Interviewer: The target is a DUF4313 domain-containing protein from Candidatus Borkfalkia, possibly a single domain of it: MISVRFFLKEGYPVSCELKDGENVFFGGVTAQGEFFCEKGVPYPEMMLRALVNKCMDGRIPVLFARDEWGVDLARFGFEREGGKYACPRERLRLPHDCEKAP

The starting binder is a nanobody: EVQLVESGGGLVQPGGSLRLSCAASGVTGRILYMGWFRQAPGKGREFVATHSNFSNRGRTNYADSVKGRFTISRDNAGNSVYLQMNSLRAEDTAVYYCLFFIDLDPPYIEFRNYWGQGTQVTVSS

Folding the sequences together gives this model.
Amino acid sequence: MISVRFFLKEGYPVSCELKDGENVFFGGVTAQGEFFCEKGVPYPEMMLRALVNKCMDGRIPVLFARDEWGVDLARFGFEREGGKYACPRERLRLPHDCEKAP
Amino acid sequence: EVQLVESGGGLVQPGGSLRLSCAASGVTGRILYMGWFRQAPGKGREFVATHSNFSNRGRTNYADSVKGRFTISRDNAGNSVYLQMNSLRAEDTAVYYCLFFIDLDPPYIEFRNYWGQGTQVTVSS
């Protein structure tokens, strides 16, 4: 059973966990607007989709991520800037093919 | 430290014009995105007009509600941003905030959002 849930964590506007059987993986968005996740997350696009959805209605004006997700960030509206990616909140989107249930 | 100073807000009649200014000081880095957001009472803060320069590709973007009426611009140095607001309507009444998104110079290799304190725009007879 694979699930994602959100929780409150001090210093993090958005915090979530992805549970895959007995294994739990964490991710979130920092106060500065950086998307992050633990190494080895088995479904990084599922986690990324959940975080993007929260940020679309959030208060952080420009979001960013390192090139470590293993996901095509451009599909979510991010643009490459050096070794990183950035996306103004108004340009965030959820890709159509990622809307289907597993 | 980066500081943003906004000016140009005030009271104006419907159909009038107003020009907002935002000057950044203490910038040590490359400005990647700048612009204007607004917040009306009881609403969230929405984007109004922005200029981005990701990968040295300049783009200007406007909220649909202001297209054709508002114009964003910047000075040659890129440390100031302006919003020319024409044909103002009552629904444009809000606190207007400027925003800079900066790729900071070393020793910090990080992106950061900076907000101004806001300037009130009121469109009323």
């Amino acid at each position: 059973m694979i699930s994602v849930r959100f929780f409150l964590k001090e210093g993090y506007p958005v915090s979530c966990e992805l549970k895959d059987g007995e294994n739990v993986f964490f991710g979130g968005v920092t106060a500065q607007g950086e998307f992050f996740c633990e190494k080895g997350v088995p479904y990084p696009e599922m986690m990324l989709r959940a975080l993007v959805n929260k940020c679309m209605d959030g208060r952080i004006p420009v979001l960013f991520a390192r090139d470590e997700w293993g996901v095509d960030l451009a599909r979510f509206g991010f643009e490459r800037e050096g070794g990183k990616y950035a996306c103004p909140r108004e340009r965030l989107r959820l890709p159509h093919d990622c809307e289907k249930a597993p | 430290e980066v500081q943003l100073v906004e000016s140009g807000g005030g009271l104006v009649q419907p159909g009038g014009s107003l020009r907002l200014s935002c000057a950044a000081s203490g910038v040590t880095g490359r400005i990647l995105y700048m612009g204007w957001f607004r917040q009306a009472p009881g609403k969230g803060r929405e984007f109004v007009a922005t200029h981005s320069n990701f990968s040295n590709r300049g783009r200007t973007n406007y909220a649909d509600s202001v297209k054709g009426r508002f114009t964003i611009s910047r000075d040659n140095a890129g440390n100031s941003v302006y919003l020319q607001m024409n044909s103002l309507r009552a629904e444009d009444t809000a606190v207007y905030y400027c925003l800079f998104f900066i790729d900071l110079d070393p020793p910090y290799i990080e992106f950061r959002n900076y907000w101004g304190q806001g300037t009130q725009v009121t469109v009323s007879s």

How does it sit on the target?

Designer: All structures here, and all judgments that a change raises, lowers or preserves binding, are computed rather than measured. Numbering is sequential along each chain, with no antibody scheme.

The binder covers a nonpolar patch. Its F37, L99, N113 and W115 gather around target P61, while its Y33, F54, F101 and F111 spread over target V62, F64, A86 and P88. Polar contacts border this patch: binder Y33 and T50 hydrogen-bond to target E90, binder R30 pairs with target E81, and binder R57 and R59 pair with target E79.

Interviewer: What do I109P and N113H, both in CDR3, do?

Designer: Together they are predicted to improve binding, so this variant becomes the template, the design that further substitutions build on. Binder H113 keeps the asparagine's hydrogen bond to the target V62 backbone and now rests against V62 as well as P61. Proline gives up a faint contact with target K84, and a few contacts elsewhere disappear. The histidine ring's extra packing may help, but neither substitution is isolated.

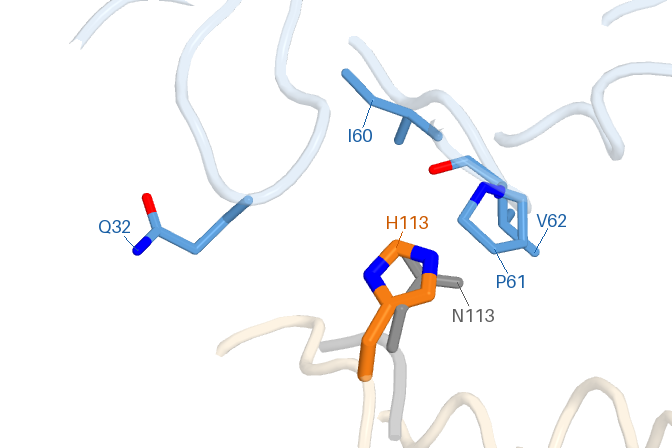
N113H beside target Q32, I60, P61 and V62, with the old side chain gray, the new one orange and target residues blue. Throughout, dashed lines are the polar contacts of just the one model drawn; only those that persist from model to model count as bonds in the text.

Interviewer: And changing position 109 again, with P109G?

Designer: Predicted affinity rises, and this becomes the template. Proline made no lasting contact, whereas glycine forms a backbone hydrogen bond to target K84. Binder Y33 also gains packing against target E90. Glycine's flexibility probably lets the loop reach a shape that proline's ring restricts.

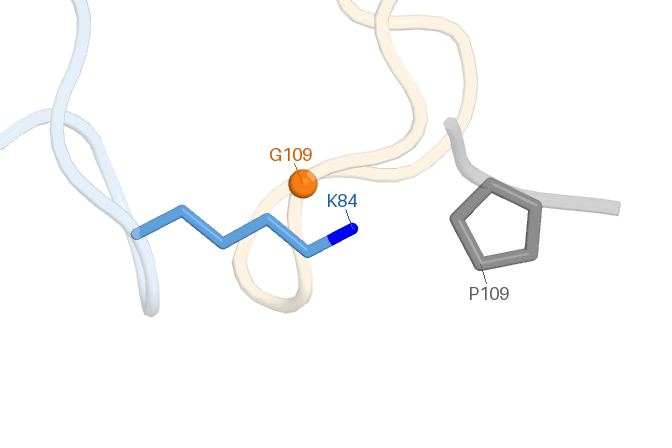
P109G near target K84, with the old binder laid onto the new pose.

Interviewer: What about S55G in CDR2 with P107E, R112Y and H113R in CDR3?

Designer: That set is predicted to be strongly deleterious, and the template stays. The variant cannot be placed reliably, so its contacts are unknown. In the template, binder H113 fits against target P61 and V62, and binder S55 bonds to target R80 and E81, while positions 107 and 112 contribute little contact. A long, charged arginine may suit position 113 poorly, though any of the four could be responsible.

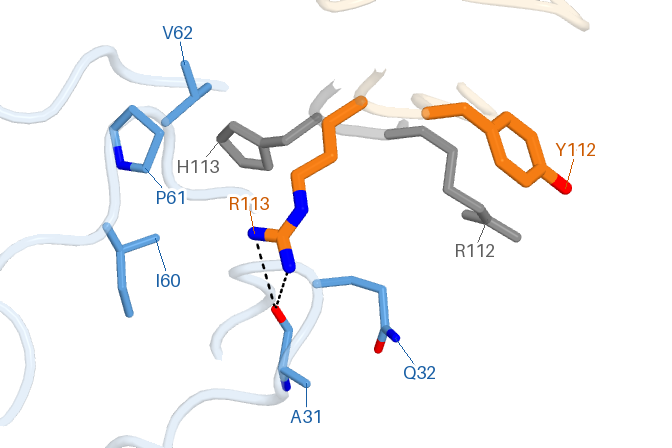
H113R and R112Y with target A31, Q32, I60, P61 and V62.

Interviewer: How does L32N, in CDR1, fare?

Designer: It comes out behind in the prediction. Leucine lies against target E81, and asparagine keeps that contact while adding a hydrogen bond. The bond may not repay the cost of stripping water from two polar groups, whereas leucine can cover the glutamate's nonpolar stem.

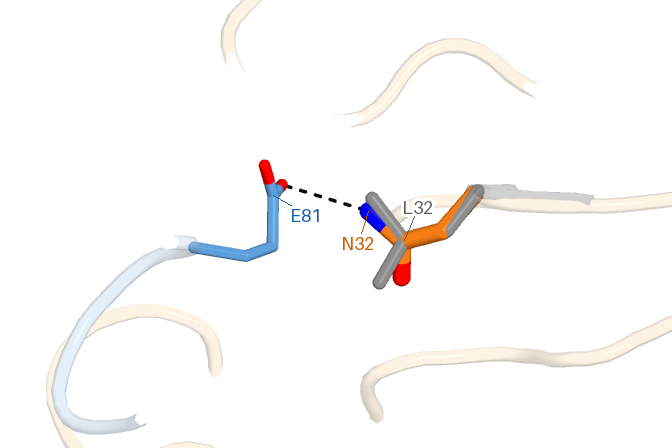
L32N next to target E81.

Interviewer: Suppose R59K in CDR2 comes with F101L, P107S and Y108H in CDR3?

Designer: The combination is predicted to diminish binding. Binder K59 makes a salt bridge to target E79, which R59 lacks in this template, but no longer packs against target R91. Binder L101 still reaches target V62 but loses F64, and positions 107 and 108 remain peripheral. Binder Y33 and F54 each lose some packing too. Thinner coverage of the target plausibly outweighs the salt bridge.

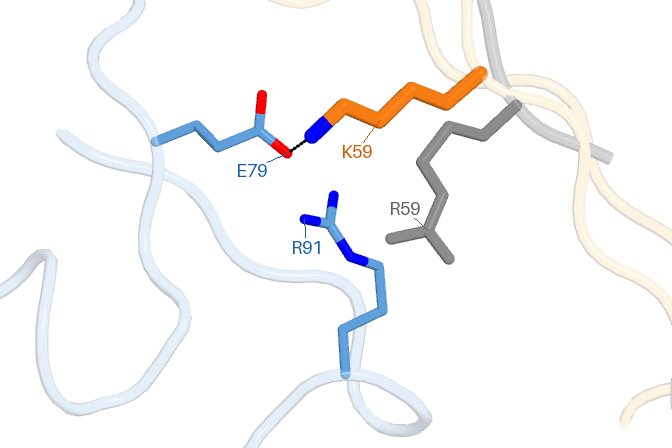
R59K with target E79 and R91.

Interviewer: What does H113I do alone?

Designer: Predicted affinity falls. Isoleucine still touches target P61, but loses both the packing against V62 and the hydrogen bond to its backbone. Binder F54 also loses touch with that valine. The position seems to need a side chain that can both pack and hydrogen-bond, and isoleucine can only pack.

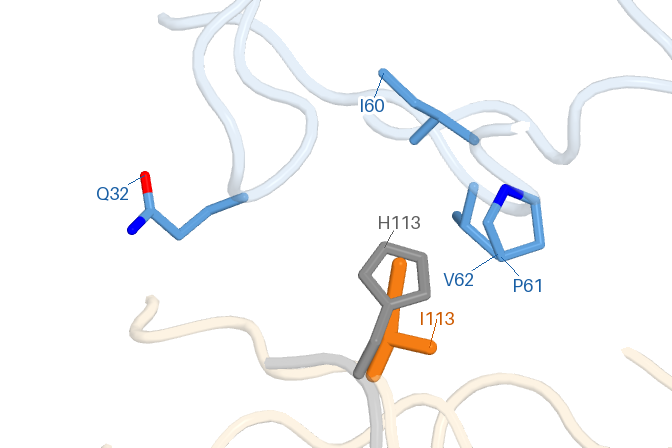
H113I with target Q32, I60, P61 and V62.

Interviewer: And L32R?

Designer: It is predicted to impair binding severely. Arginine might seem a natural partner for target E81, where leucine rests, but no dependable bound arrangement emerges. Binder R30 already pairs with that glutamate, so another positive charge may crowd it. Taken with L32N, this suggests a preference for nonpolar packing here.

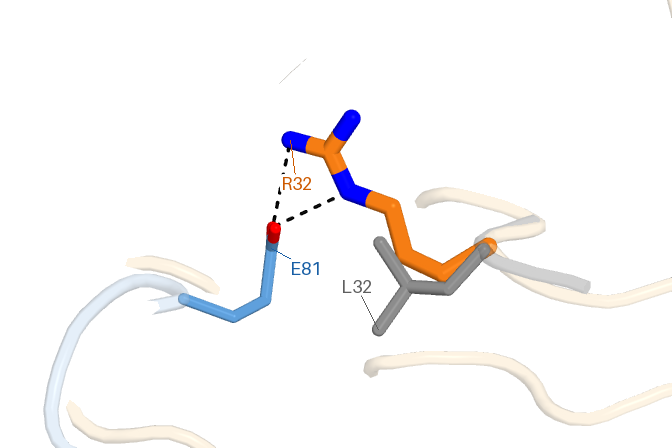
L32R with target E81.

Interviewer: What happens with L99K, F101L, Y108G and F111V, all in CDR3?

Designer: They are predicted to be deleterious, and the binder docks differently. In the template, binder L99, F101 and F111 cover target P61, V62 and F64. Their replacements meet target K39, F26 and F36 instead, while binder G108 bonds through its backbone to target T30. Adding a charge and shrinking the aromatics probably spoils the match to the original nonpolar patch.

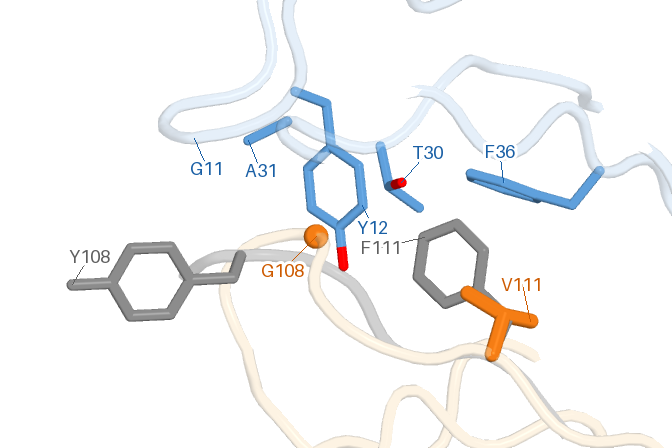
F111V and Y108G with target G11, Y12, T30, A31 and F36, the old binder laid onto the new pose.

Interviewer: How about R59F with F101M?

Designer: Predicted affinity falls sharply, and the binder finds no convincing placement. The pair removes an arginine lying against target R91 and an aromatic ring spanning target V62 and F64. Flexible methionine may replace that flat ring poorly, but the two effects cannot be separated.

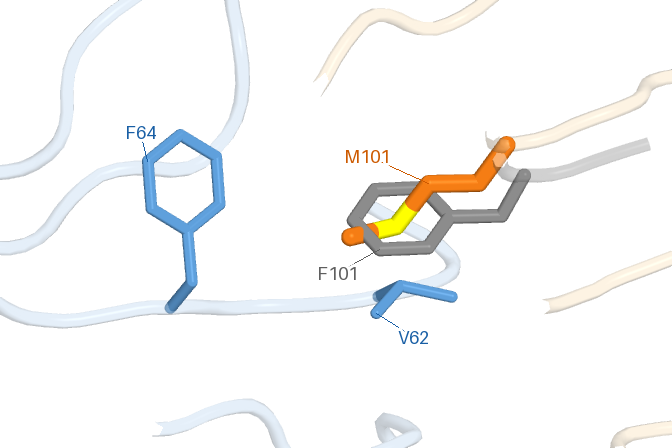
F101M with target V62 and F64.

Interviewer: What of Y33S in CDR1, together with Y108E, F111Y and H113N?

Designer: This variant comes out far behind in the prediction, and sits in another orientation. Binder Y33 had linked target V62, P88 and E90, but serine lies against target E38. Binder Y111 moves from the target F64 area to T30 and F36, binder N113 meets target K39 and E68, and binder E108 only grazes the surface. Asparagine at 113 was compatible with the starting pose, so the shift probably involves the other substitutions, perhaps the lost ring at 33.

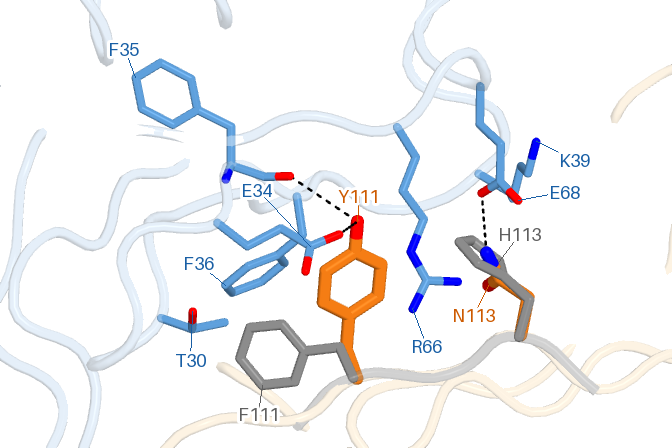
F111Y and H113N with target T30, F36, K39 and E68, the old binder laid onto the new pose.

Interviewer: And L32M, Y33P, F54L and H113F, spread across all three loops?

Designer: They are predicted to diminish binding greatly, leaving no trustworthy pose to inspect. All four original residues touch the target. Proline cannot supply tyrosine's hydrogen bond to target E90, nor phenylalanine histidine's bond to the target V62 backbone. Those losses are plausible causes, though neither is isolated.

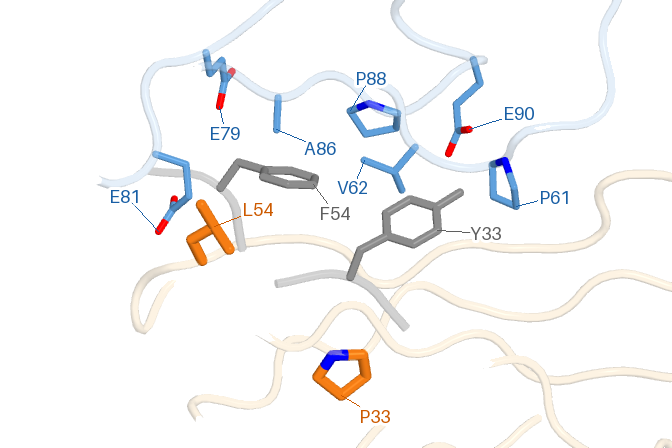
F54L and Y33P with target V62, E79, A86, P88 and E90, the variant laid onto the earlier design's pose.

Interviewer: What follows from T50L in CDR2 with P107D?

Designer: The pair is predicted to impair binding. Leucine trades threonine's hydrogen bond to target E90 for packing against P88. Binder Y33 also leaves E90 and bonds to target E79, as does binder S52, while D107 merely brushes target K84. The new contacts apparently fail to make up for releasing E90.

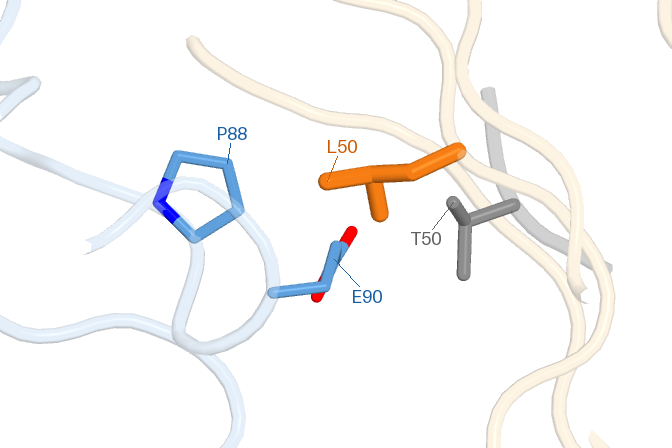
T50L with target P88 and E90.

Interviewer: What about M34Q in CDR1 with F54I, S55G and N56G in CDR2?

Designer: This set is predicted to boost binding, and all four substitutions enter the template. Binder I54 keeps target A86 and P88 but gives up V62 and E79. Binder G55 retains the backbone bond to target E81 while losing serine's bond to R80. Binder G56 lightly touches that glutamate, and position 34 has no stable target contact before or after. These contacts do not explain the gain, though the glycines may let CDR2 turn with less strain.

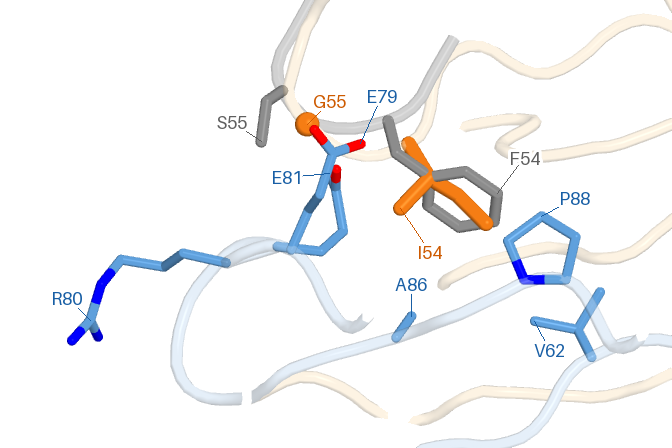
F54I and S55G with target V62, E79, R80, E81, A86 and P88.

Interviewer: How does Y33W fare on that template?

Designer: It is predicted to be deleterious. Tryptophan keeps target V62 and P88 and adds P61, and binder R57 gains a salt bridge to target E79. However, tyrosine's packing and hydrogen bond with target E90 both vanish. Its hydroxyl appears to be worth more here than a larger ring.

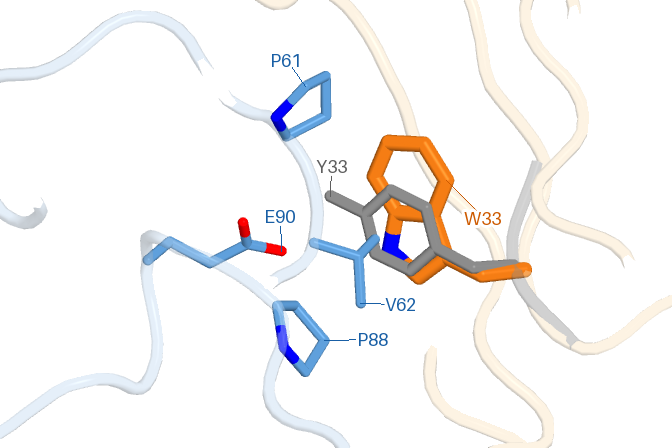
Y33W with target P61, V62, P88 and E90.

Interviewer: And T50I with G109F?

Designer: The variant comes out behind in the prediction. Binder F109 preserves the backbone bond to target K84, so that bond does not require glycine. Isoleucine at 50 is branched like threonine but has no hydroxyl, and only skims target E90. As with T50L, the missing hydrogen bond is a likely cause, although both variants carry a second substitution.

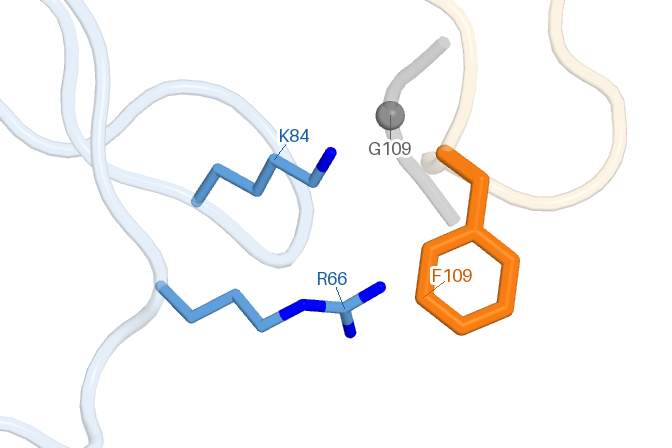
G109F with target R66 and K84.

Interviewer: What if Y33W is combined with R59K?

Designer: Predicted affinity falls steeply. Tryptophan again loses target E90. In this template, binder R59 pairs with target E79 and packs against R91, while lysine does neither and remains near R91's positive charge. Since the drop exceeds that for Y33W alone, the shorter lysine seems to add a penalty in this setting.

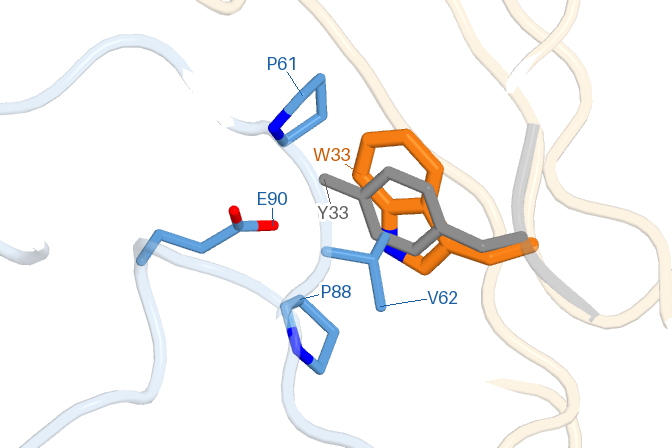
Y33W, from the variant with R59K, beside target P61, V62, P88 and E90.

Interviewer: Which design stands best overall?

Designer: The template carrying M34Q, F54I, S55G, N56G, I109G and N113H relative to the start. It comes out far ahead of the starting design in the prediction, with a confidently modelled interface: EVQLVESGGGLVQPGGSLRLSCAASGVTGRILYQGWFRQAPGKGREFVATHSNIGGRGRTNYADSVKGRFTISRDNAGNSVYLQMNSLRAEDTAVYYCLFFIDLDPPYGEFRHYWGQGTQVTVSS

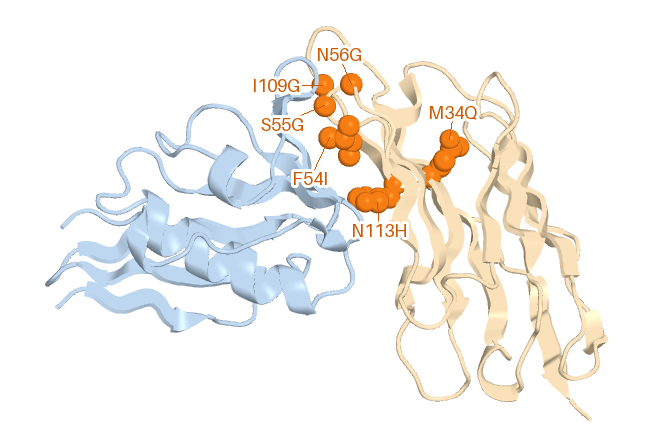
The whole final complex, with the target pale blue, the binder pale orange and side chains that differ from the start as orange spheres.

Interviewer: So what does this target want from a binder?

Designer: The predictions favor a well-covered nonpolar patch with specific hydrogen bonds around it. Binder F37, L99 and W115 surround target P61, the rings of binder F101 and F111 cover target V62 and F64, and binder I54 suffices for target A86 and P88. Two positions favor side chains that both pack and bond: histidine at 113, against target V62, and tyrosine at 33, which shares target E90 with the hydroxyl of binder T50.

At the rim, they favor binder L32 and R30 against target E81, and arginine at 59 near target E79. Binder glycines at 55 and 109 offer backbone bonds to target E81 and K84.

They disfavor polar or charged replacements at binder position 32, and trading the bonds to target E90 or the V62 backbone for nonpolar bulk. Less certainly, because those substitutions came in groups, they also disfavor shrinking the CDR3 phenylalanines or placing a charge against target P61.